# Mutating a nanobody against outer membrane protein A

How does a protein loop grip a surface that mixes exposed backbone, charges and oily side chains? That is the problem posed by this site on outer membrane protein A from Gammaproteobacteria. One of the target's strands carries Arg97, Val98, Glu99, Ile100 and Thr101, and a neighbouring helix presents Glu12, Phe13, Gln16, Leu17 and Ile20. All structures and binding outcomes here come from computation, and none has been measured.

Target sequence: MFGFDSVEPSQEFIDQLTEISSVLISYPQAQAKVVGHTDSTGSALYNQNISEHRAQAVVNKLIELGVTPTQLEWRGEGEFQPVADNNTAEGRAANRRVEITIPSFQFQE

Starting nanobody: EVQLVESGGGLVQPGGSLRLSCTTSTSISSLLIIGWYRQAPGKQRELVASIDKDGKPTYADSMKGRFTISRDNARNTVFLEMNNLTTEDTAVYYCNARLLLYEGLILVYWGQGTQVTVSS

Predicted starting complex, target first:
């Protein structure tokens, strides 16, 4: 079950991915790395699987929006790369995330 | 778009100290996290230290007590104070920032890096 597949995505969420896709389409040498993450709730194995599926969902949407698959790589990091405190509800929400890096765009435009 | 510019690297003798700076094109307090990674020749890039939007630092275990991260919000600058340097600290040091675009969606930015060389 992917997060935005199970809930109708907001127009703002779609706008963000569309904007990212536009950059990748315009700069075919750019590479995007898409990494999924979870909070610490549940088993490590379950969270690895969820993080991978979360990343895959974003990649699939970018491909649907026109991005060439060879510009995309993805992985899941499970619960092991937190950006916030897993002991609070706010922190757990912040850890349930996808991170996108486009290093070539940042330095080669 | 967030731009990150590192400075302060260089050659230093063992036991010495160095201060790295990372200046951002946006307010540091608008970033979810900003900090430092390093990559030594032949090794994977590893976290050194980071600081979140509330000012709470996180350090890799091997850096605790020797390195201090801090920020100057007025100058949009994050600092890494490195003390008691050894040759094992020789690496390219990269500034890294995470920007929250939308709930659950983060864009990650890297600087170009600054070389730190610890040699007698």
């Amino acid at each position: 079950m992917f997060g935005f597949d199970s809930v109708e995505p907001s127009q703002e969420f779609i706008d963000q991915l569309t904007e990212i896709s536009s950059v990748l389409i315009s700069y075919p040498q750019a590479q995007a790395k898409v990494v999924g993450h979870t909070d610490s709730t549940g088993s490590a194995l379950y969270n690895q699987n969820i993080s991978e599926h979360r990343a895959q969902a974003v990649v699939n949407k970018l491909i649907e929006l026109g991005v060439t698959p060879t510009q995309l790589e993805w992985r899941g990091e499970g619960e092991f790369q937190p950006v916030a405190d897993n002991n609070t509800a706010e922190g757990r929400a912040a850890n349930r995330r996808v991170e996108i890096t486009i290093p070539s765009f940042q330095f080669q435009e | 778009e967030v731009q990150l510019v590192e400075s302060g690297g260089g050659l230093v003798q063992p036991g010495g100290s160095l201060r790295l700076s990372c200046t951002t094109s946006t307010s540091i307090s608008s970033l979810l996290i900003i900090g430092w990674y390093r990559q030594a020749p032949g090794k994977q890039r590893e976290l050194v230290a980071s600081i979140d939007k509330d000012g709470k630092p996180t350090y890799a275990d091997s850096m605790k007590g020797r390195f201090t991260i801090s920020r100057d919000n007025a100058r949009n600058t994050v600092f890494l104070e490195m003390n008691n340097l050894t040759t094992e600290d020789t690496a390219v040091y990269y500034c890294n920032a995470r920007l929250l675009l939308y709930e659950g969606l983060i864009l990650v930015y890297w600087g170009q890096g600054t070389q730190v060389t610890v040699s007698s």

Residues are numbered sequentially along each chain, not by an antibody scheme. The binder starts with its CDR3 loop lying along the target's strand and reaching across to the helix. Every mutation is in the binder, and each round is compared with the parent, the best design so far.

## Round 1: Tyr102Asp and Val108His

Do Tyr102Asp and Val108His loosen the binder's hold? Yes, the predicted hold is far weaker. In the parent's CDR3, Tyr102 rests against the target's Glu12, Phe13 and Gln16, while Val108 touches target Glu99 and Thr101 and forms a backbone hydrogen bond with Ile100. The variant has no reliable pose. Aspartate may repel Glu12 and histidine may fit the strand poorly, but their effects cannot be separated.

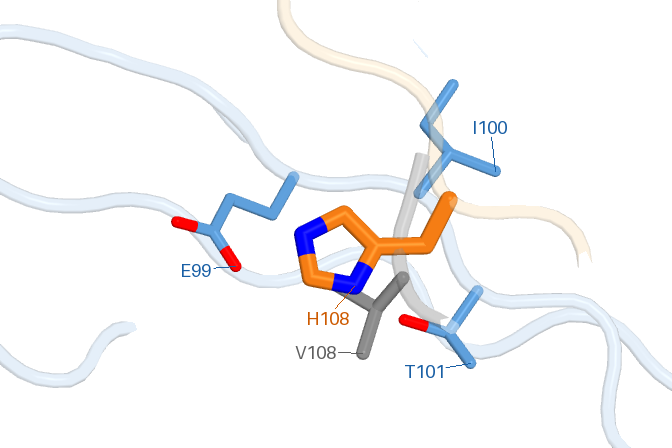
Val108His beside target Glu99, Ile100 and Thr101, with the old side chain gray, the new one orange and target residues blue. Throughout, dashed lines are the polar contacts of just the one model drawn; a bond that most other predictions lack is treated as absent in the text.

## Round 2: Ile33Val and Leu101Thr

How do Ile33Val and Leu101Thr look for binding? Poor: predicted binding deteriorates sharply. Ile33, in CDR1, only brushes the target's Val83, and valine makes no steady contact. In CDR3, Leu101 leans on target Ile20, whereas threonine merely grazes Gln16. Binder Ile106 also loses target Arg97. Losing nonpolar cover on the helix is a plausible cause, though neither mutation is tested alone.

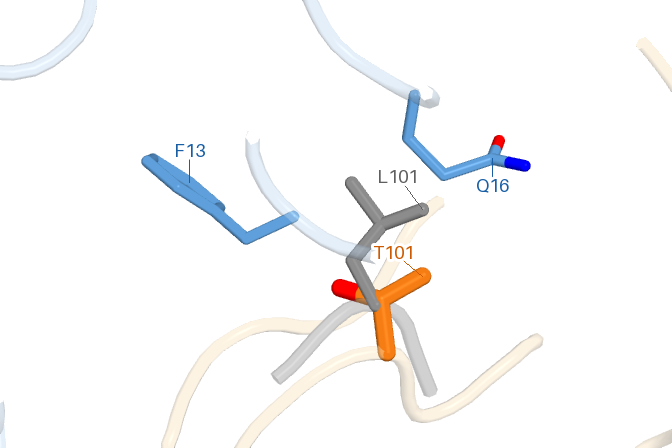
Leu101Thr near target Phe13 and Gln16, with the old binder laid onto the new pose.

## Round 3: Tyr109Trp

Tyr109Trp: keep or toss? Toss, since predicted binding worsens. Tyr109, late in CDR3, sits against Gln106 in a target loop. Tryptophan gives that up and only skims target Ile102, so the larger ring apparently finds no equivalent resting place.

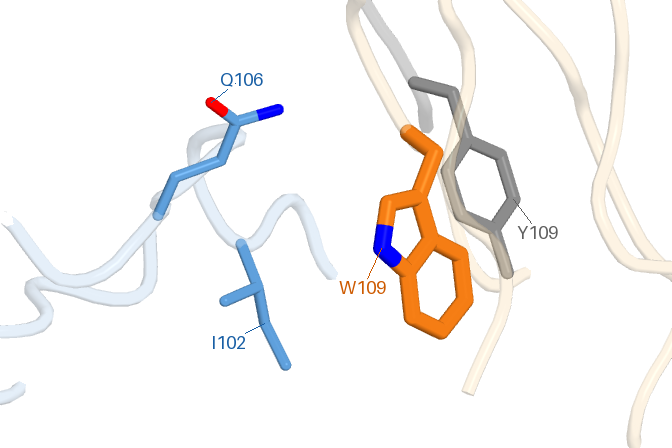
Tyr109Trp with target Ile102 and Gln106.

## Round 4: Ile106Lys

Is the binder worse than its parent after Ile106Lys? Yes, it is predicted to bind far worse. Ile106 anchors the middle of the strand pairing, lying against the target's Arg97 and Glu99 and making backbone hydrogen bonds with Val98 and Ile100. With lysine, no dependable pose emerges. Despite the nearby glutamate, this spot seems to need a compact, uncharged side chain.

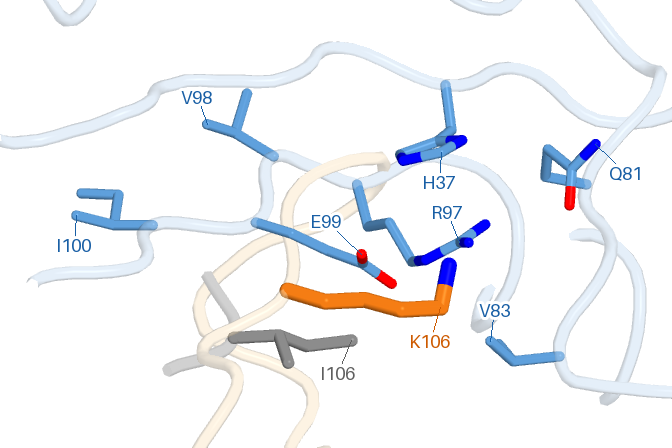
Ile106Lys laid onto the parent's pose, among target Arg97, Val98, Glu99 and Ile100.

## Round 5: Arg98Asn and Leu101Phe

Do Arg98Asn and Leu101Phe weaken the grip? Yes, the computed grip is greatly reduced. The binder's Arg98, in CDR3, forms a salt bridge with target Glu99, which neutral asparagine cannot reproduce. Phenylalanine adds a rigid ring where Leu101 meets target Ile20. The variant cannot be placed with confidence, and either mutation could be responsible.

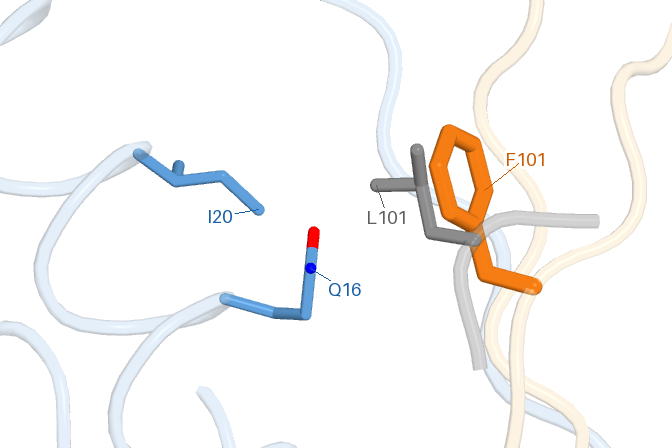
Leu101Phe laid onto the parent's pose, near target Gln16 and Ile20.

## Round 6: Gly104Glu and Leu105Asn

What is the outlook with Gly104Glu and Leu105Asn? Poor, with a steep fall in predicted binding. In CDR3, Gly104 makes a backbone hydrogen bond with the target's Val98, and Leu105 nestles among target Phe13, Leu17 and Ile100. No trustworthy pose remains. Glutamate may crowd the strand, and asparagine would bring a polar amide into an oily pocket.

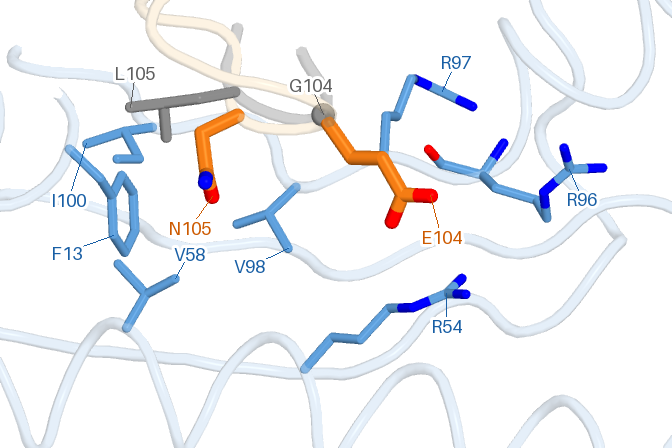
Gly104Glu and Leu105Asn with target residues including Phe13, Arg97, Val98 and Ile100.

## Round 7: Arg98Lys and Ile106Val

Should Arg98Lys and Ile106Val stay or go? Stay: predicted binding improves, and this design becomes the parent. Lys98 keeps the salt bridge and also lies against the target's Glu99, although it comes near the like charge of Arg97. Val106 preserves all of isoleucine's contacts, backbone bonds included. Meanwhile, binder Tyr102 loses target Phe13, and binder Leu107 loses target Ile100. The smaller pair may sit more comfortably on the strand, but neither can be credited alone.

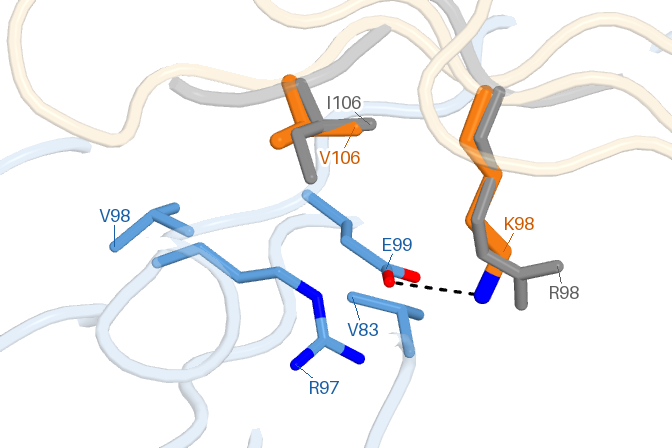
Arg98Lys and Ile106Val with target Val83, Arg97, Val98 and Glu99.

## Round 8: Leu105Arg

Does Leu105Arg make a worse binder than the parent? Yes, far worse by prediction. Leucine fills the pocket formed by the target's Phe13, Leu17 and Ile100, while the arginine variant has no credible pose. Burying a charge among those hydrocarbon side chains is probably too costly.

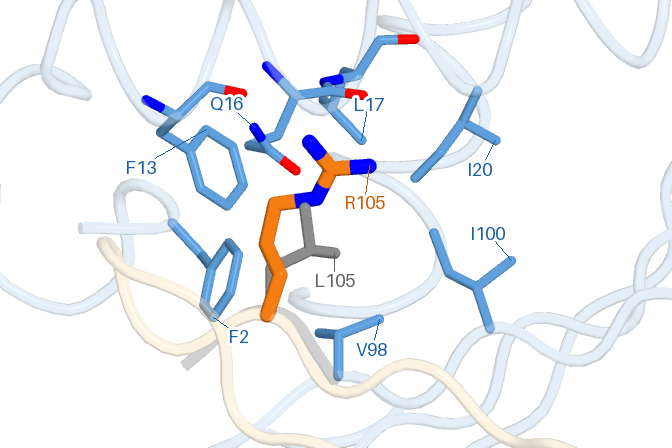
Leu105Arg laid onto the parent's pose, with target Phe13, Leu17, Ile20 and Ile100.

## Round 9: Gly104Ser

Does Gly104Ser reduce the hold on the target? Yes, the modelled hold is weaker. Serine retains the backbone bond to target Val98 and adds contact with Arg97, while binder Tyr102 shifts from target Gln16 to Ser10. The loop may depend on glycine's small size or backbone freedom, so that even a modest side chain disturbs it.

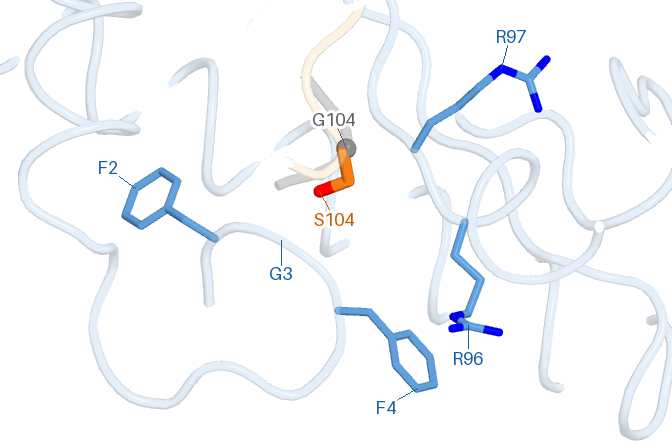
Gly104Ser near target Phe2, Gly3, Phe4, Arg96 and Arg97.

## Round 10: Tyr102Val

How does Tyr102Val look for binding? Promising: predicted binding improves, making this the new parent. Tyrosine touches the target's Glu12 and Gln16; valine keeps both and regains Phe13. Binder Leu107 also moves from target Ile20 back to Ile100. A short nonpolar side chain seems to let the loop settle better against the helix.

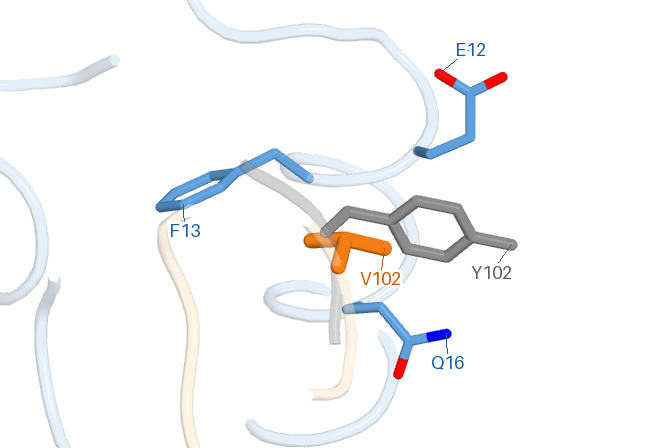
Tyr102Val against target Glu12, Phe13 and Gln16.

## Round 11: Asp52Met

Asp52Met: keep or toss? Either would do, as predicted binding is about the same, and the parent stays. Asp52, in CDR2, has no steady contact, whereas methionine reaches Val83 and Ala84 in a target loop. This extra contact outside the main interface brings no evident gain.

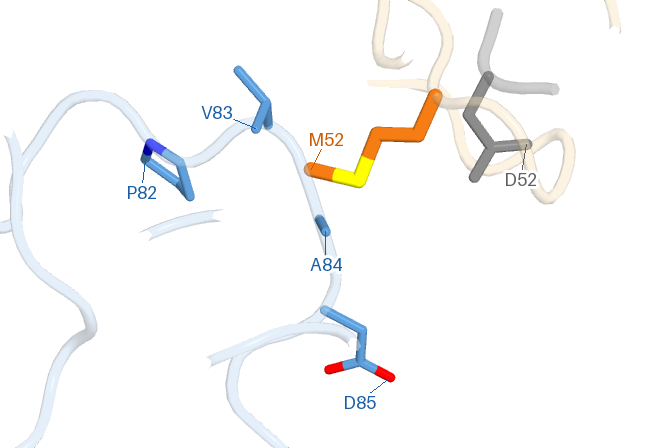
Asp52Met near target Pro82, Val83, Ala84 and Asp85.

## Round 12: Leu105Phe

Is the binder worse off with Leu105Phe? Yes, it is expected to bind less well. Phenylalanine keeps the target's Phe13 and Ile100 but trades Leu17 for Gln16 and Ile20, and binder Val102 loses target Phe13. The ring appears to spread across the helix instead of fitting the pocket, suggesting that shape matters as well as oiliness.

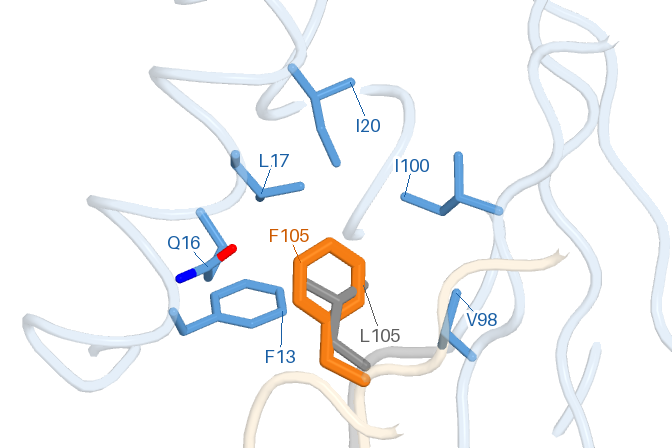
Leu105Phe among target Phe13, Gln16, Leu17, Ile20 and Ile100.

## Round 13: Asp54Ser and Leu107Met

Do Asp54Ser and Leu107Met loosen the hold? No, the predicted hold is essentially unaffected, and the parent is retained. Position 54, in CDR2, makes no lasting contact with either side chain. In CDR3, Met107 keeps leucine's contact with target Ile100 and extends to Ile20 and Ile102. This nonpolar patch seems to accept methionine without rewarding its reach.

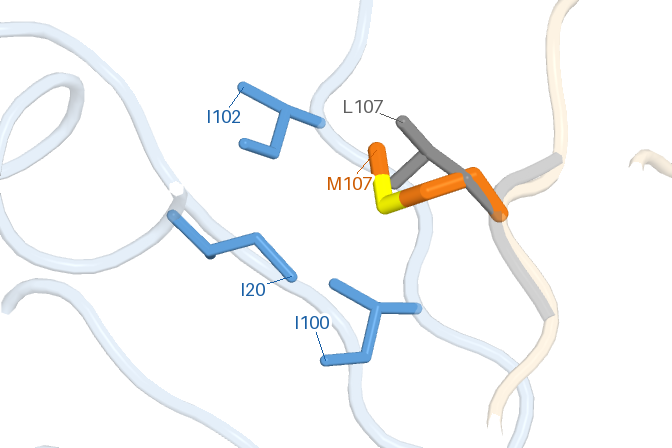
Leu107Met with target Ile20, Ile100 and Ile102.

## Round 14: Leu101Trp and Val106Leu

What are the prospects for Leu101Trp and Val106Leu? Poor; computed binding deteriorates greatly. Leu101 now rests on the target's Gln16, and tryptophan keeps that contact and adds a hydrogen bond. Leu106 retains valine's strand contacts. However, binder Leu105 loses target Leu17, and binder Leu107 loses target Ile100. The bulky ring, or leucine's weaker preference for strands, may unseat these neighbours.

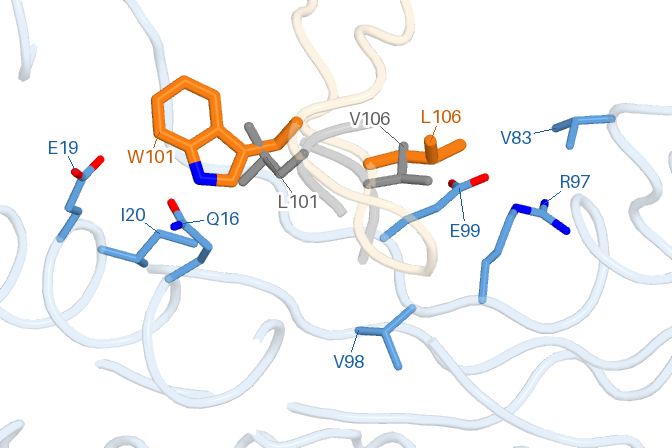
Leu101Trp and Val106Leu with target residues including Gln16, Ile20, Arg97 and Glu99.

## Round 15: Val102Leu and Val106Asp

Should Val102Leu and Val106Asp stay or go? Go, because predicted binding is far worse. The parent's Val102 fits against the target's helix and Val106 against its strand, but the variant yields no reliable pose. Aspartate is the likelier culprit, since it favors strands poorly and brings negative charge near target Glu99. Leucine's share is unknown.

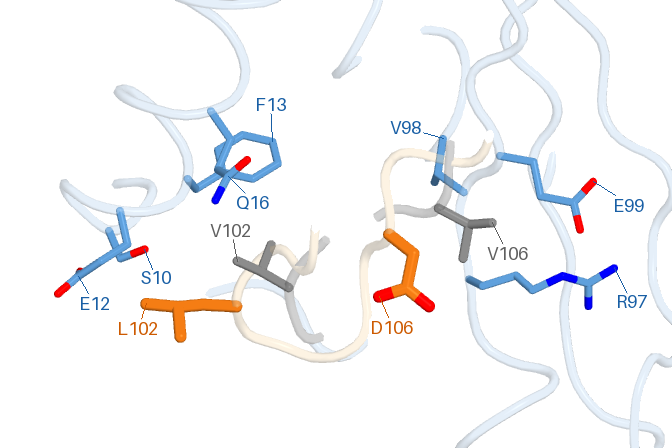
Val102Leu and Val106Asp with target Glu12, Phe13, Gln16, Arg97 and Glu99.

## Round 16: Leu107Met and Val108Arg

Do Leu107Met and Val108Arg leave a worse binder than the parent? Yes, it is modelled to bind worse. Met107 keeps target Ile100 and adds Ile102. Arg108 preserves the backbone bond to target Ile100, but loses valine's contacts with Glu99 and Thr101 and forms no salt bridge. Since methionine is tolerated in round 13, suspicion falls on arginine.

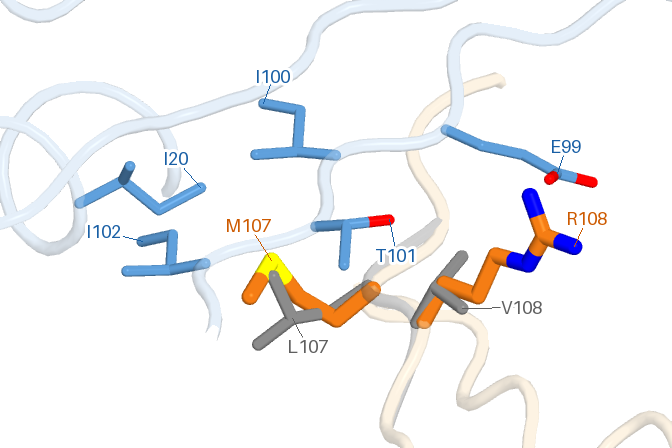
Leu107Met and Val108Arg with target Glu99, Ile100, Thr101 and Ile102.

## Round 17: Glu103Pro

Does Glu103Pro weaken the grip? No, the predicted grip barely changes, and the parent stands. Glu103, in CDR3, only brushes the target's Met1 and Phe13; proline does likewise and also grazes Glu12. Neither a charge nor a flexible backbone seems necessary here.

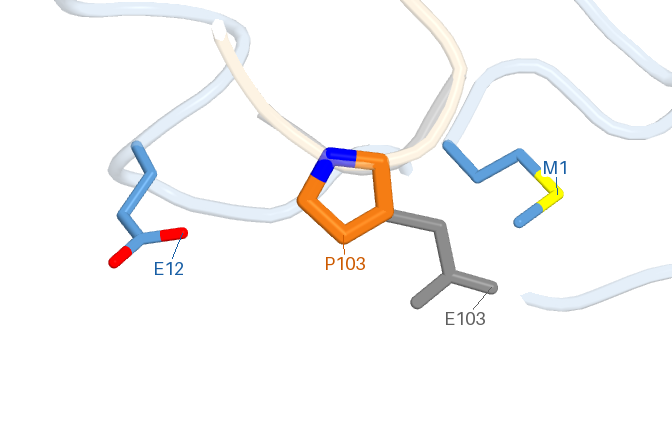
Glu103Pro near target Met1 and Glu12.

## Round 18: Leu100Ala

How does Leu100Ala look for binding? Unremarkable: predicted binding is about level, so it is not carried forward. Neither side chain at this CDR3 position holds a target contact. Binder Glu103 gains hydrogen bonds to target Ser10 and contact with Phe13, while binder Leu107 loses target Ile100. These shifts may offset each other.

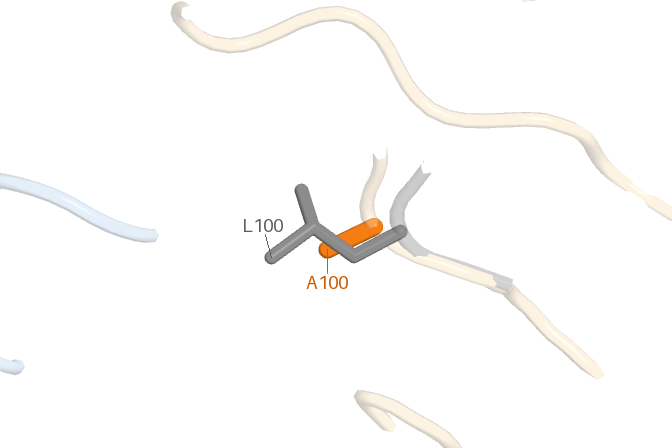
Leu100Ala, with no target residue close enough to be drawn.

## Round 19: Leu107His

Leu107His: keep or toss? Toss, as predicted binding worsens. Leucine rests on the target's Ile100, which histidine scarcely reaches. A polar ring probably suits this oily surface less well than leucine or methionine does.

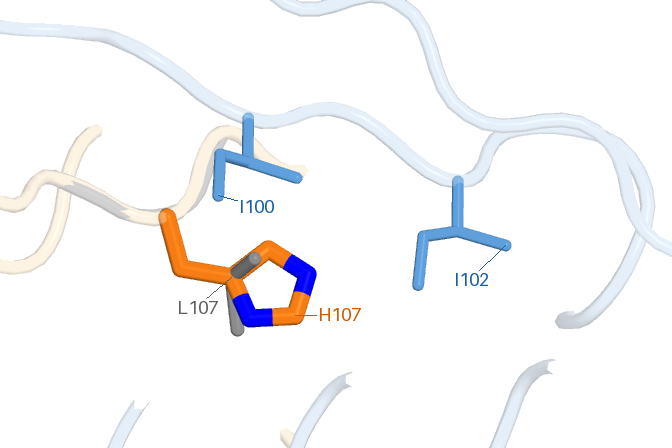
Leu107His beside target Ile100 and Ile102.

## The resulting design

The best design comes from round 10 and carries Arg98Lys, Tyr102Val and Ile106Val. It is predicted to bind far better than the starting nanobody, with a confidently modelled interface.

Final nanobody: EVQLVESGGGLVQPGGSLRLSCTTSTSISSLLIIGWYRQAPGKQRELVASIDKDGKPTYADSMKGRFTISRDNARNTVFLEMNNLTTEDTAVYYCNAKLLLVEGLVLVYWGQGTQVTVSS

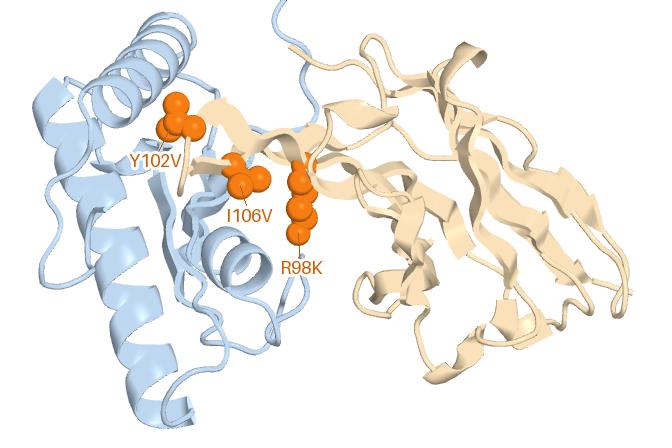
The whole final complex, with the target pale blue, the binder pale orange and side chains that differ from the start as orange spheres.

## What this target wants

The predictions favor a CDR3 that pairs with the target's strand, through backbone bonds from binder positions 104, 106 and 108 to target Val98 and Ile100. Glycine is preferred at 104. Compact, beta-branched side chains suit 106 and 108, with valine at both in the best design. The favored designs also keep a positive charge at binder position 98, facing target Glu99.

Between helix and strand, the predictions favor modest aliphatic side chains. Binder position 105 wants leucine in the pocket of target Phe13, Leu17 and Ile100; 102 does better with valine than tyrosine; and 107 accepts leucine or methionine. Leucine remains the choice at 101, although its replacements are tested only in pairs. Binder positions 52, 54, 100 and 103 tolerate the substitutions tried.

The predictions argue against charges at binder positions 105, 106 and 108, and against phenylalanine at 105, histidine at 107 and tryptophan at 109. Added contacts alone are a poor guide, since several variants gain them with no predicted benefit.